# Nanobody design against a Bradymonadales DUF4286 protein

The target is a DUF4286 family protein from Bradymonadales.

Target sequence: MLYTVYIKIDTARCNDWETWMQEVHIPDVLDTGCFAHATLARNPDADTDTRRAYRVVYRALSDEAFDTYQKEHAPQLQKEHTERYEGAFEAWRDVLPVIDGY

Starting nanobody (VHH) sequence: QVQLVESGGGLVQAGGSLRLSCAASGSISSYSVMGWYRQAPGKERELVAAIHMRRGNTYYADSVKGRFTISRDNAKNTVYLQMNSLKPEDTAVYYCAAFDDDREDFYWGQGTQVTVSS

Here is the predicted structure of the unmutated complex.
Amino acid sequence: MLYTVYIKIDTARCNDWETWMQEVHIPDVLDTGCFAHATLARNPDADTDTRRAYRVVYRALSDEAFDTYQKEHAPQLQKEHTERYEGAFEAWRDVLPVIDGY
Amino acid sequence: QVQLVESGGGLVQAGGSLRLSCAASGSISSYSVMGWYRQAPGKERELVAAIHMRRGNTYYADSVKGRFTISRDNAKNTVYLQMNSLKPEDTAVYYCAAFDDDREDFYWGQGTQVTVSS
């Protein structure tokens, strides 16, 4: 499974958000043990006048591991992000089955 | 090329134990995750256990929690799966896997058969 989180964050907060994502939040998600890898990327074509766009792509270990993440970890981790950046971001998500890597 | 070689499979009675080993040709510290997957006849391959090489934390499927333990020995470049209290439902081919960050996918071993008789 590829789990992708698409985020737009207020330009006034984006440097703090990048630092917190790299140093705290993404490590915390990986520390759940449900994912093998994460990539944080800019998506400049989706920027707005007031917000900077990003995506975070996680590789889940399996469908079961992703279900475990969603049930046991995601509510608290998403709450931490929301409490820190409430009113300053929007997010949406997709999940894609992996066919192959090369 | 990465080579993963499993050993330690076999036939065991229910309640018994086996220890699987996975030897890698490259340094196991260079992978983000190594682990064990299994596939029983007519079923999809499922994750059994994983260990995060840099973070040190582990993941276990609910079906094996408390019975199986994943570990590593960096000096021997080997990942182990200790399987205790084996059940007939644990019968499967067990595959070692290693996640390569550059490829963003797993390398797989050839598998080792584990058969648990009742």

The site on the target spans a helix bearing Pro27, Leu30 and Asp31, the following loop, and strands carrying Ala36, His37 and Arg59. It extends past Leu61 to a helix with Glu64 and Thr68, and takes in the tail, Asp100 to Tyr102.

All structures and changes in binding described here are computed, not measured. Numbering is sequential along each chain, with no antibody scheme. Mutations are always in the binder, and each variant is built on and compared with the working design, the best so far.

## The CDR loops and the target's tail

The first variant combines S32D, H52N and R55L. Binder Ser32 and His52 hydrogen-bond to the target backbone at Ala36 and Phe35, while Arg55 lies against target Pro27 and Leu30 and forms a salt bridge with Asp31. The variant is predicted to be a worse binder than the starting design. It has no reliable pose, so the loss of the arginine's charge is only a possible cause.

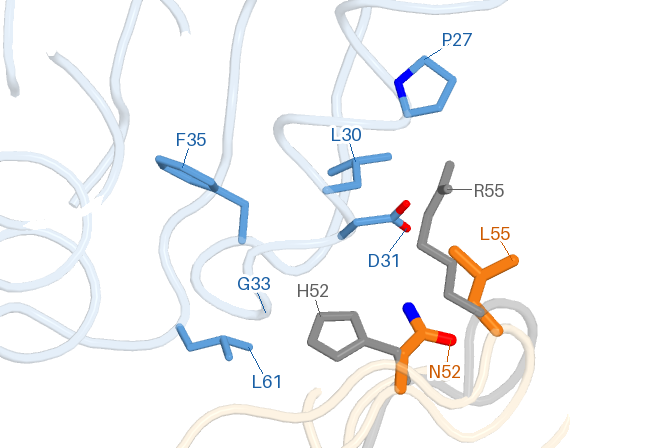
R55L and H52N near target Pro27, Leu30, Asp31 and Phe35, with old side chains gray, new ones orange and target residues blue. Here and below, any dashes link polar atoms that lie close in one sampled model; the discussion ignores those that don't recur across predictions.

Next come S32T, H52L, D101K and D105H. Binder Ser32 and His52 make the backbone bonds above, Asp101 touches target His37, and Asp105 pairs with target Arg59 while lying close to Asp100. The set is predicted to enhance affinity and becomes the working design. Binder His105 hydrogen-bonds to target Asp100, Thr32 and Lys101 keep their predecessors' contacts, and Leu52 only grazes the surface. Binder Arg103 gains a backbone bond to target Tyr102. Relieving repulsion between two aspartates plausibly helps, though no mutation is isolated.

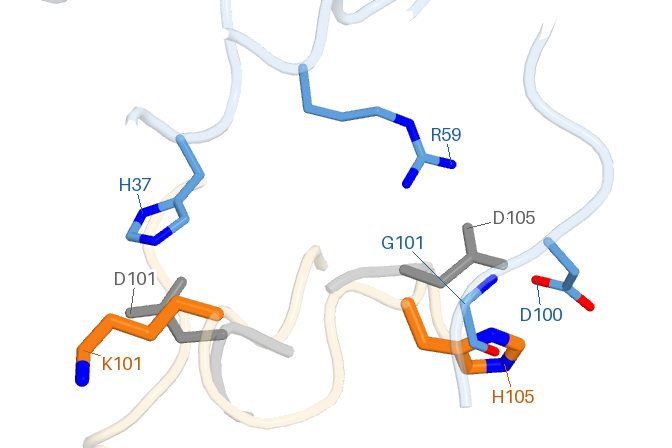
D105H and D101K with target His37, Arg59, Asp100 and Gly101.

T32S, N57F, K101E and R103E alter residues that contact target Ala36, Asp31, His37 and Tyr102, respectively. The modelled variant associates far less readily than the working design, and no dependable pose emerges. Two charge reversals in an already acidic CDR3 may be costly near target Asp100.

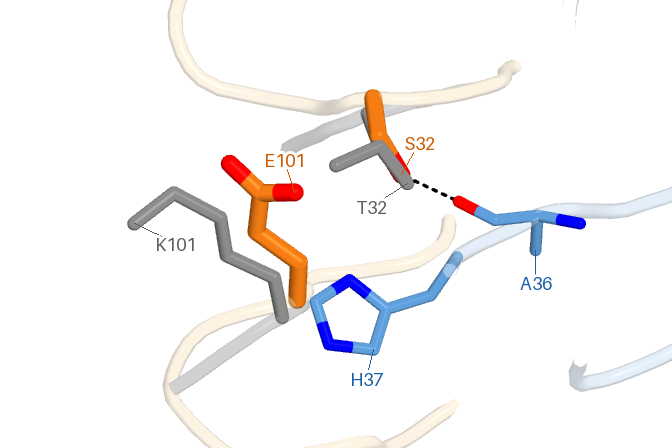
T32S and K101E beside target Ala36 and His37.

## The central surface around target Gly33 and Ala36

In L52F, Y59V, E104D and F106L, the replaced leucine makes little contact, but the tyrosine covers target Gly33, Cys34, Ala65 and Thr68. Binder Glu104 bonds through its backbone to target Arg59, and Phe106 rests on target Arg59 and Leu61. The result is a worse predicted binder. Binder Asp104 adds a salt bridge to target Arg59, but Phe52 and Val59 reach only target Gly33, and Leu106 has no lasting contact. Packing on target Leu61 also falls away, so shrinking two aromatics probably costs more than the bridge returns.

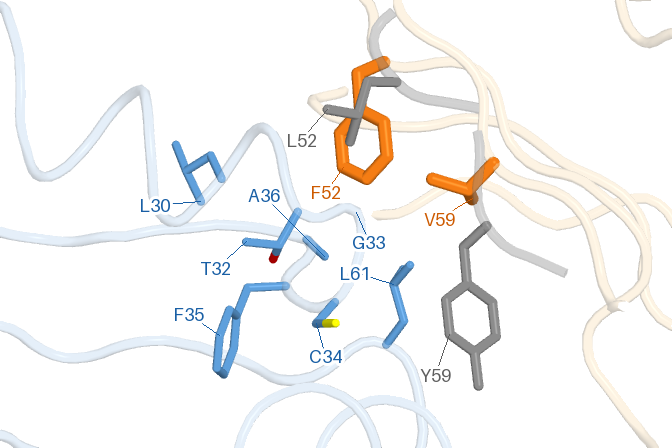
Y59V and L52F around target Gly33, Cys34 and Leu61.

T32A, L52Y, N57R and Y59I replace the residues bonded to the backbone of target Ala36 and Asp31, the loosely engaged leucine and the broadly packed tyrosine. The combination is computed to be roughly affinity-neutral and is not kept. Binder Tyr52 bonds to the backbone of target Leu30 and Phe35, and Arg57 takes over from Arg55 in the salt bridge to target Asp31. Binder Ile59 touches only target Gly33, so gains and losses may cancel.

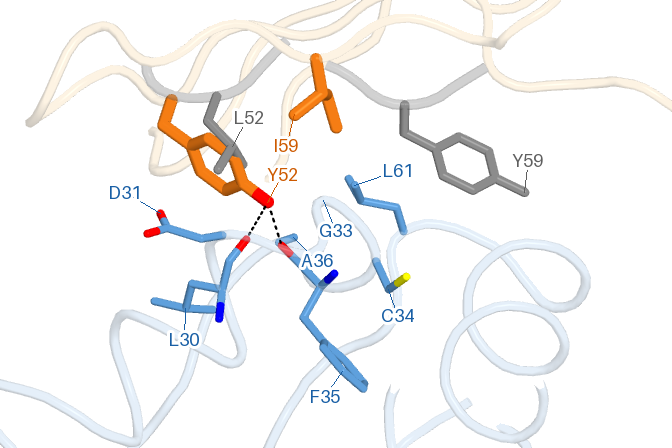
L52Y and Y59I with target Leu30, Gly33, Cys34 and Phe35.

V33A, N57T and F99Y follow. The valine touches target Ala36 and Leu61, the asparagine bonds to the Asp31 backbone, and the phenylalanine lies across Ala36, His37 and Arg59. This variant is expected to associate more readily and becomes the working design. Binder Thr57 hydrogen-bonds to target Asp31, Ala33 keeps target Ala36, and Tyr99 retains target Ala36 and Arg59. Binder Ala50 and Leu52 now pack against target Leu61 and Leu30, suggesting that smaller side chains let their neighbours settle closer, although the three mutations cannot be separated.

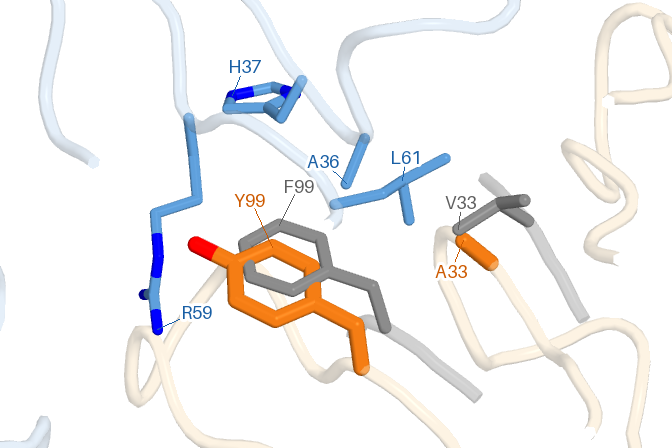
F99Y and V33A against target Ala36, His37, Arg59 and Leu61.

## The patches around target Asp31 and Arg59

A33K, R55W and F106I change the alanine on target Ala36, the arginine on Pro27, Leu30 and Asp31, and the phenylalanine on Arg59. The prediction is a far worse binder, with no trustworthy pose. Lysine may crowd a space suited to alanine, and tryptophan cannot supply a salt bridge.

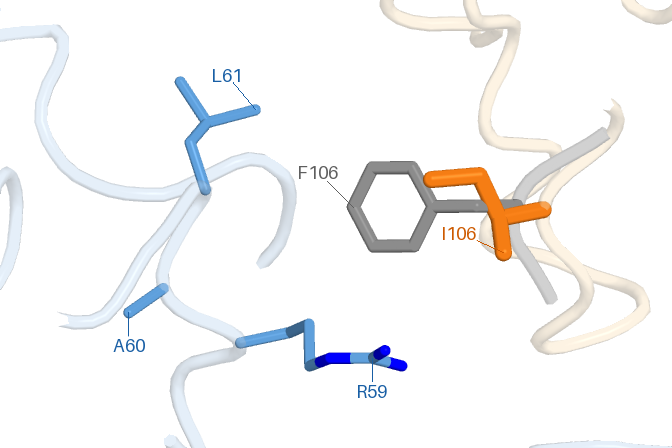
F106I near target Arg59, Ala60 and Leu61, with the variant laid onto the earlier design's pose.

T57K alone replaces the threonine that touches and hydrogen-bonds to target Asp31. It is predicted to reduce affinity sharply. The lysine still reaches target Asp31, bonding to its backbone, and touches target Thr32, but binder Arg55 comes off target Pro27 and Leu30. A long cation here may displace the neighbouring arginine. Arg57 also disturbs that neighbour in the earlier neutral variant, where its own salt bridge or the accompanying mutations may compensate.

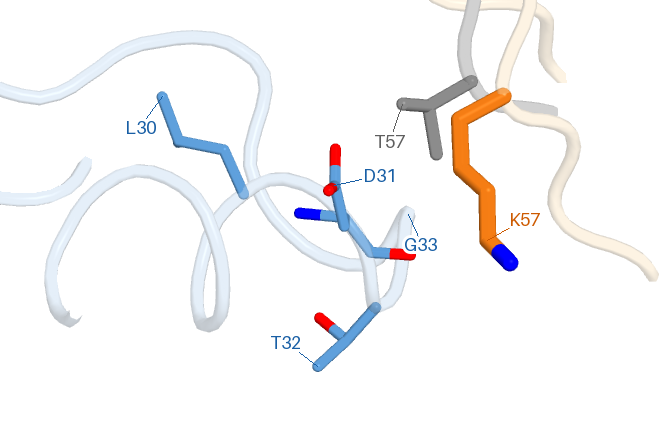
T57K beside target Leu30, Asp31, Thr32 and Gly33.

T32G, T58S and F106Y affect residues that lie against target His37, brush Gly33 and rest on Arg59, respectively. The variant is modelled to associate far less readily and cannot be placed with confidence. Glycine may loosen CDR1, or the tyrosine hydroxyl may fit poorly.

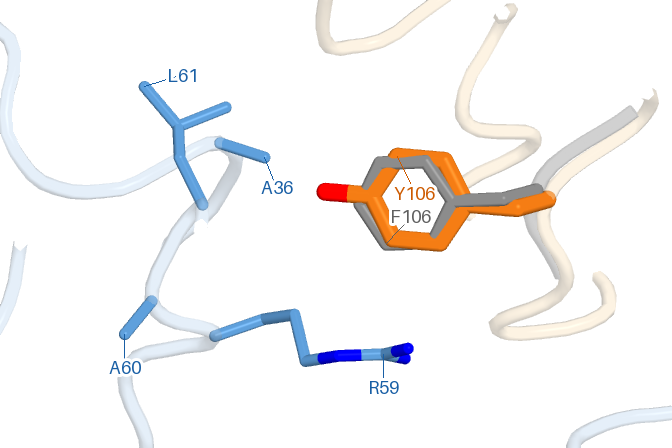
F106Y with target Ala36, Arg59, Ala60 and Leu61.

With T57A, T58I, Y99S and R103K, the outgoing threonines bond to target Asp31 and skim Gly33, the tyrosine covers Ala36 and Arg59, and the arginine holds Tyr102. This is a far worse predicted binder, lacking a reliable pose. Removing both a hydrogen-bonding hydroxyl and an aromatic ring is a plausible cause.

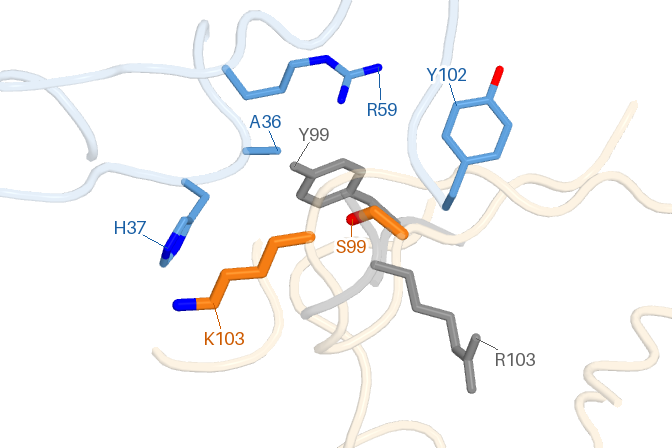
Y99S and R103K near target Ala36, Arg59 and Tyr102, overlaid on the earlier design's pose.

A33S, R55E, T57S and F106L change the contact with target Ala36, both partners of Asp31 and the ring on Arg59. Computed affinity drops steeply. No convincing pose is found, but glutamate at binder position 55 would probably repel the aspartate that arginine attracts.

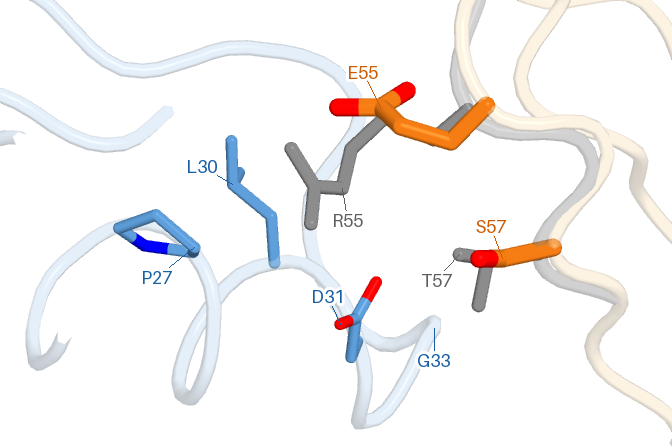
R55E and T57S near target Pro27, Leu30 and Asp31, overlaid on the earlier design's pose.

L52F and R55Q replace the leucine now packed on target Leu30 and Ala36 and the arginine paired with Asp31. The variant is expected to associate far less readily. Its pose is uncertain, and either the added bulk or the lost charge could be responsible.

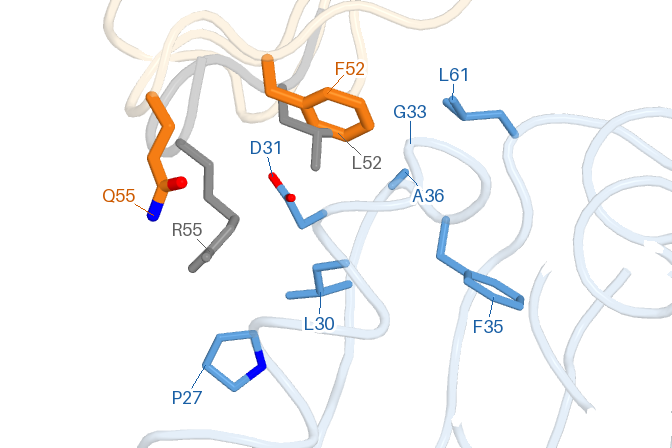
L52F and R55Q among target Pro27, Leu30, Asp31 and Ala36.

T32S and L52F change that same leucine along with the threonine on target His37. This too is predicted to be a far worse binder. Binder Ser32 bonds to the backbone of target Ala36, and Phe52 meets target Gly33 and Leu61. Binder Arg55 loses target Pro27 and Leu30, and Thr57 loses its bond to target Asp31. The ring may unsettle CDR2, which fits the decline of every Phe52 variant, though it is never tested alone.

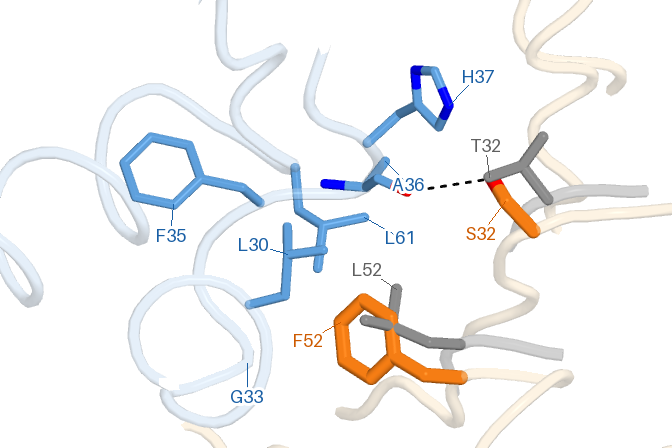
L52F and T32S with target Gly33, Ala36, His37 and Leu61.

Y99R, R103N and F106E replace both aromatics on target Arg59 and the arginine on Tyr102. The set is predicted to be strongly affinity-reducing and yields no dependable pose. Charged side chains probably substitute poorly for flat rings that pack along an arginine.

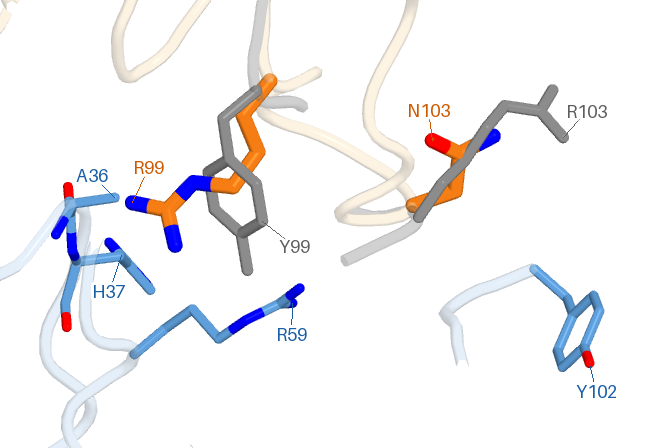
Y99R and R103N near target Ala36, Arg59 and Tyr102, overlaid on the earlier design's pose.

## The edges of the interface

R54S replaces a CDR2 arginine that has no stable contact with the target. The variant is modelled to associate more readily and becomes the working design. Serine makes no stable contact either, so the contacts do not explain the gain.

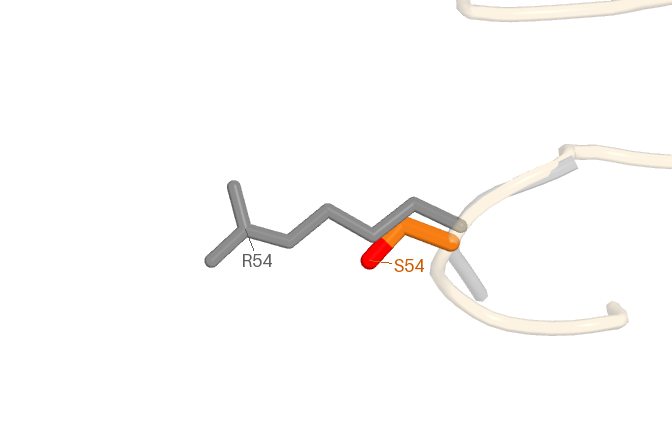
R54S, with no target residue close enough to be drawn.

Y31F and Y59R change one tyrosine without a lasting target contact and another that covers target Gly33, Cys34, Ala65 and Thr68. The variant is a better predicted binder, and both mutations are kept. Binder Arg59 preserves that packing, forms a salt bridge with target Glu64 and hydrogen-bonds to target Thr68. Arginine seems to offer the reach that valine and isoleucine lack, plus a complementary charge, though Y31F may also contribute.

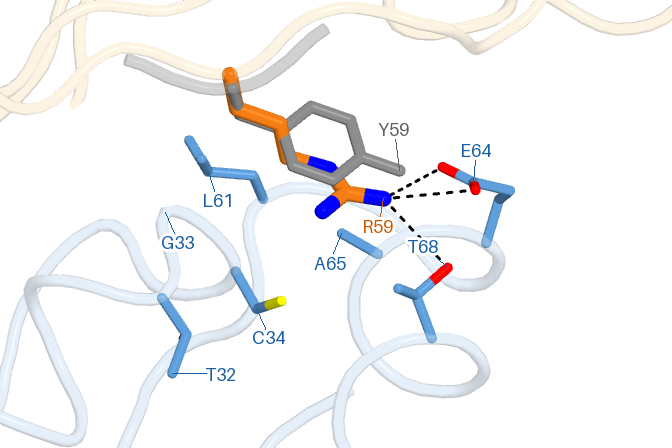
Y59R with target Gly33, Cys34, Glu64, Ala65 and Thr68.

## The whole interface

This last working design is the best overall, carrying Y31F, S32T, V33A, H52L, R54S, N57T, Y59R, F99Y, D101K and D105H. It is predicted to bind far better than the starting design, with a confidently modelled interface.

Final sequence: QVQLVESGGGLVQAGGSLRLSCAASGSISSFTAMGWYRQAPGKERELVAAILMSRGTTRYADSVKGRFTISRDNAKNTVYLQMNSLKPEDTAVYYCAAYDKDREHFYWGQGTQVTVSS

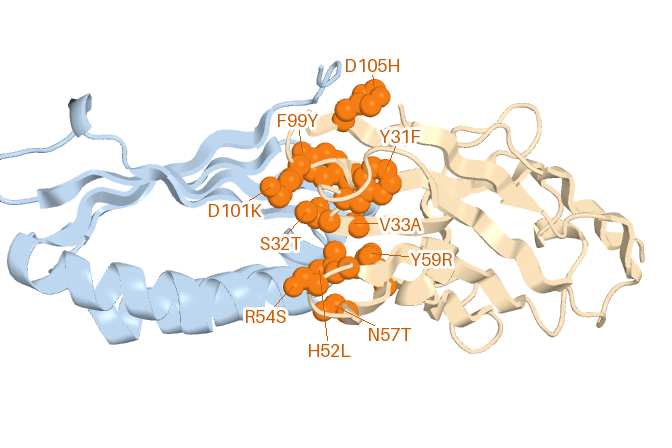
The final complex, with the target pale blue, the binder pale orange and side chains that differ from the start as orange spheres.

In CDR2, the predictions favor binder Arg55 and a short, hydrogen-bonding Thr57 around target Asp31, with an aliphatic Leu52 on target Leu30 and Ala36. Binder position 59 suits a side chain long enough to span target Gly33 and Thr68, with arginine also reaching Glu64. At the centre, they favor binder Thr32 and a small Ala33 against target Ala36, and aromatic Tyr99 and Phe106 against target Arg59, while framework Tyr37 and Leu47 hold target Leu61. Binder Arg103 and His105 engage the target's tail.

They disfavor acidic residues facing target Asp31 or Asp100, lysine at binder position 57, phenylalanine at 52, and replacing binder Arg55 or Phe106. Only T57K and R54S are tested alone, so the other preferences are inferred from mutations made together.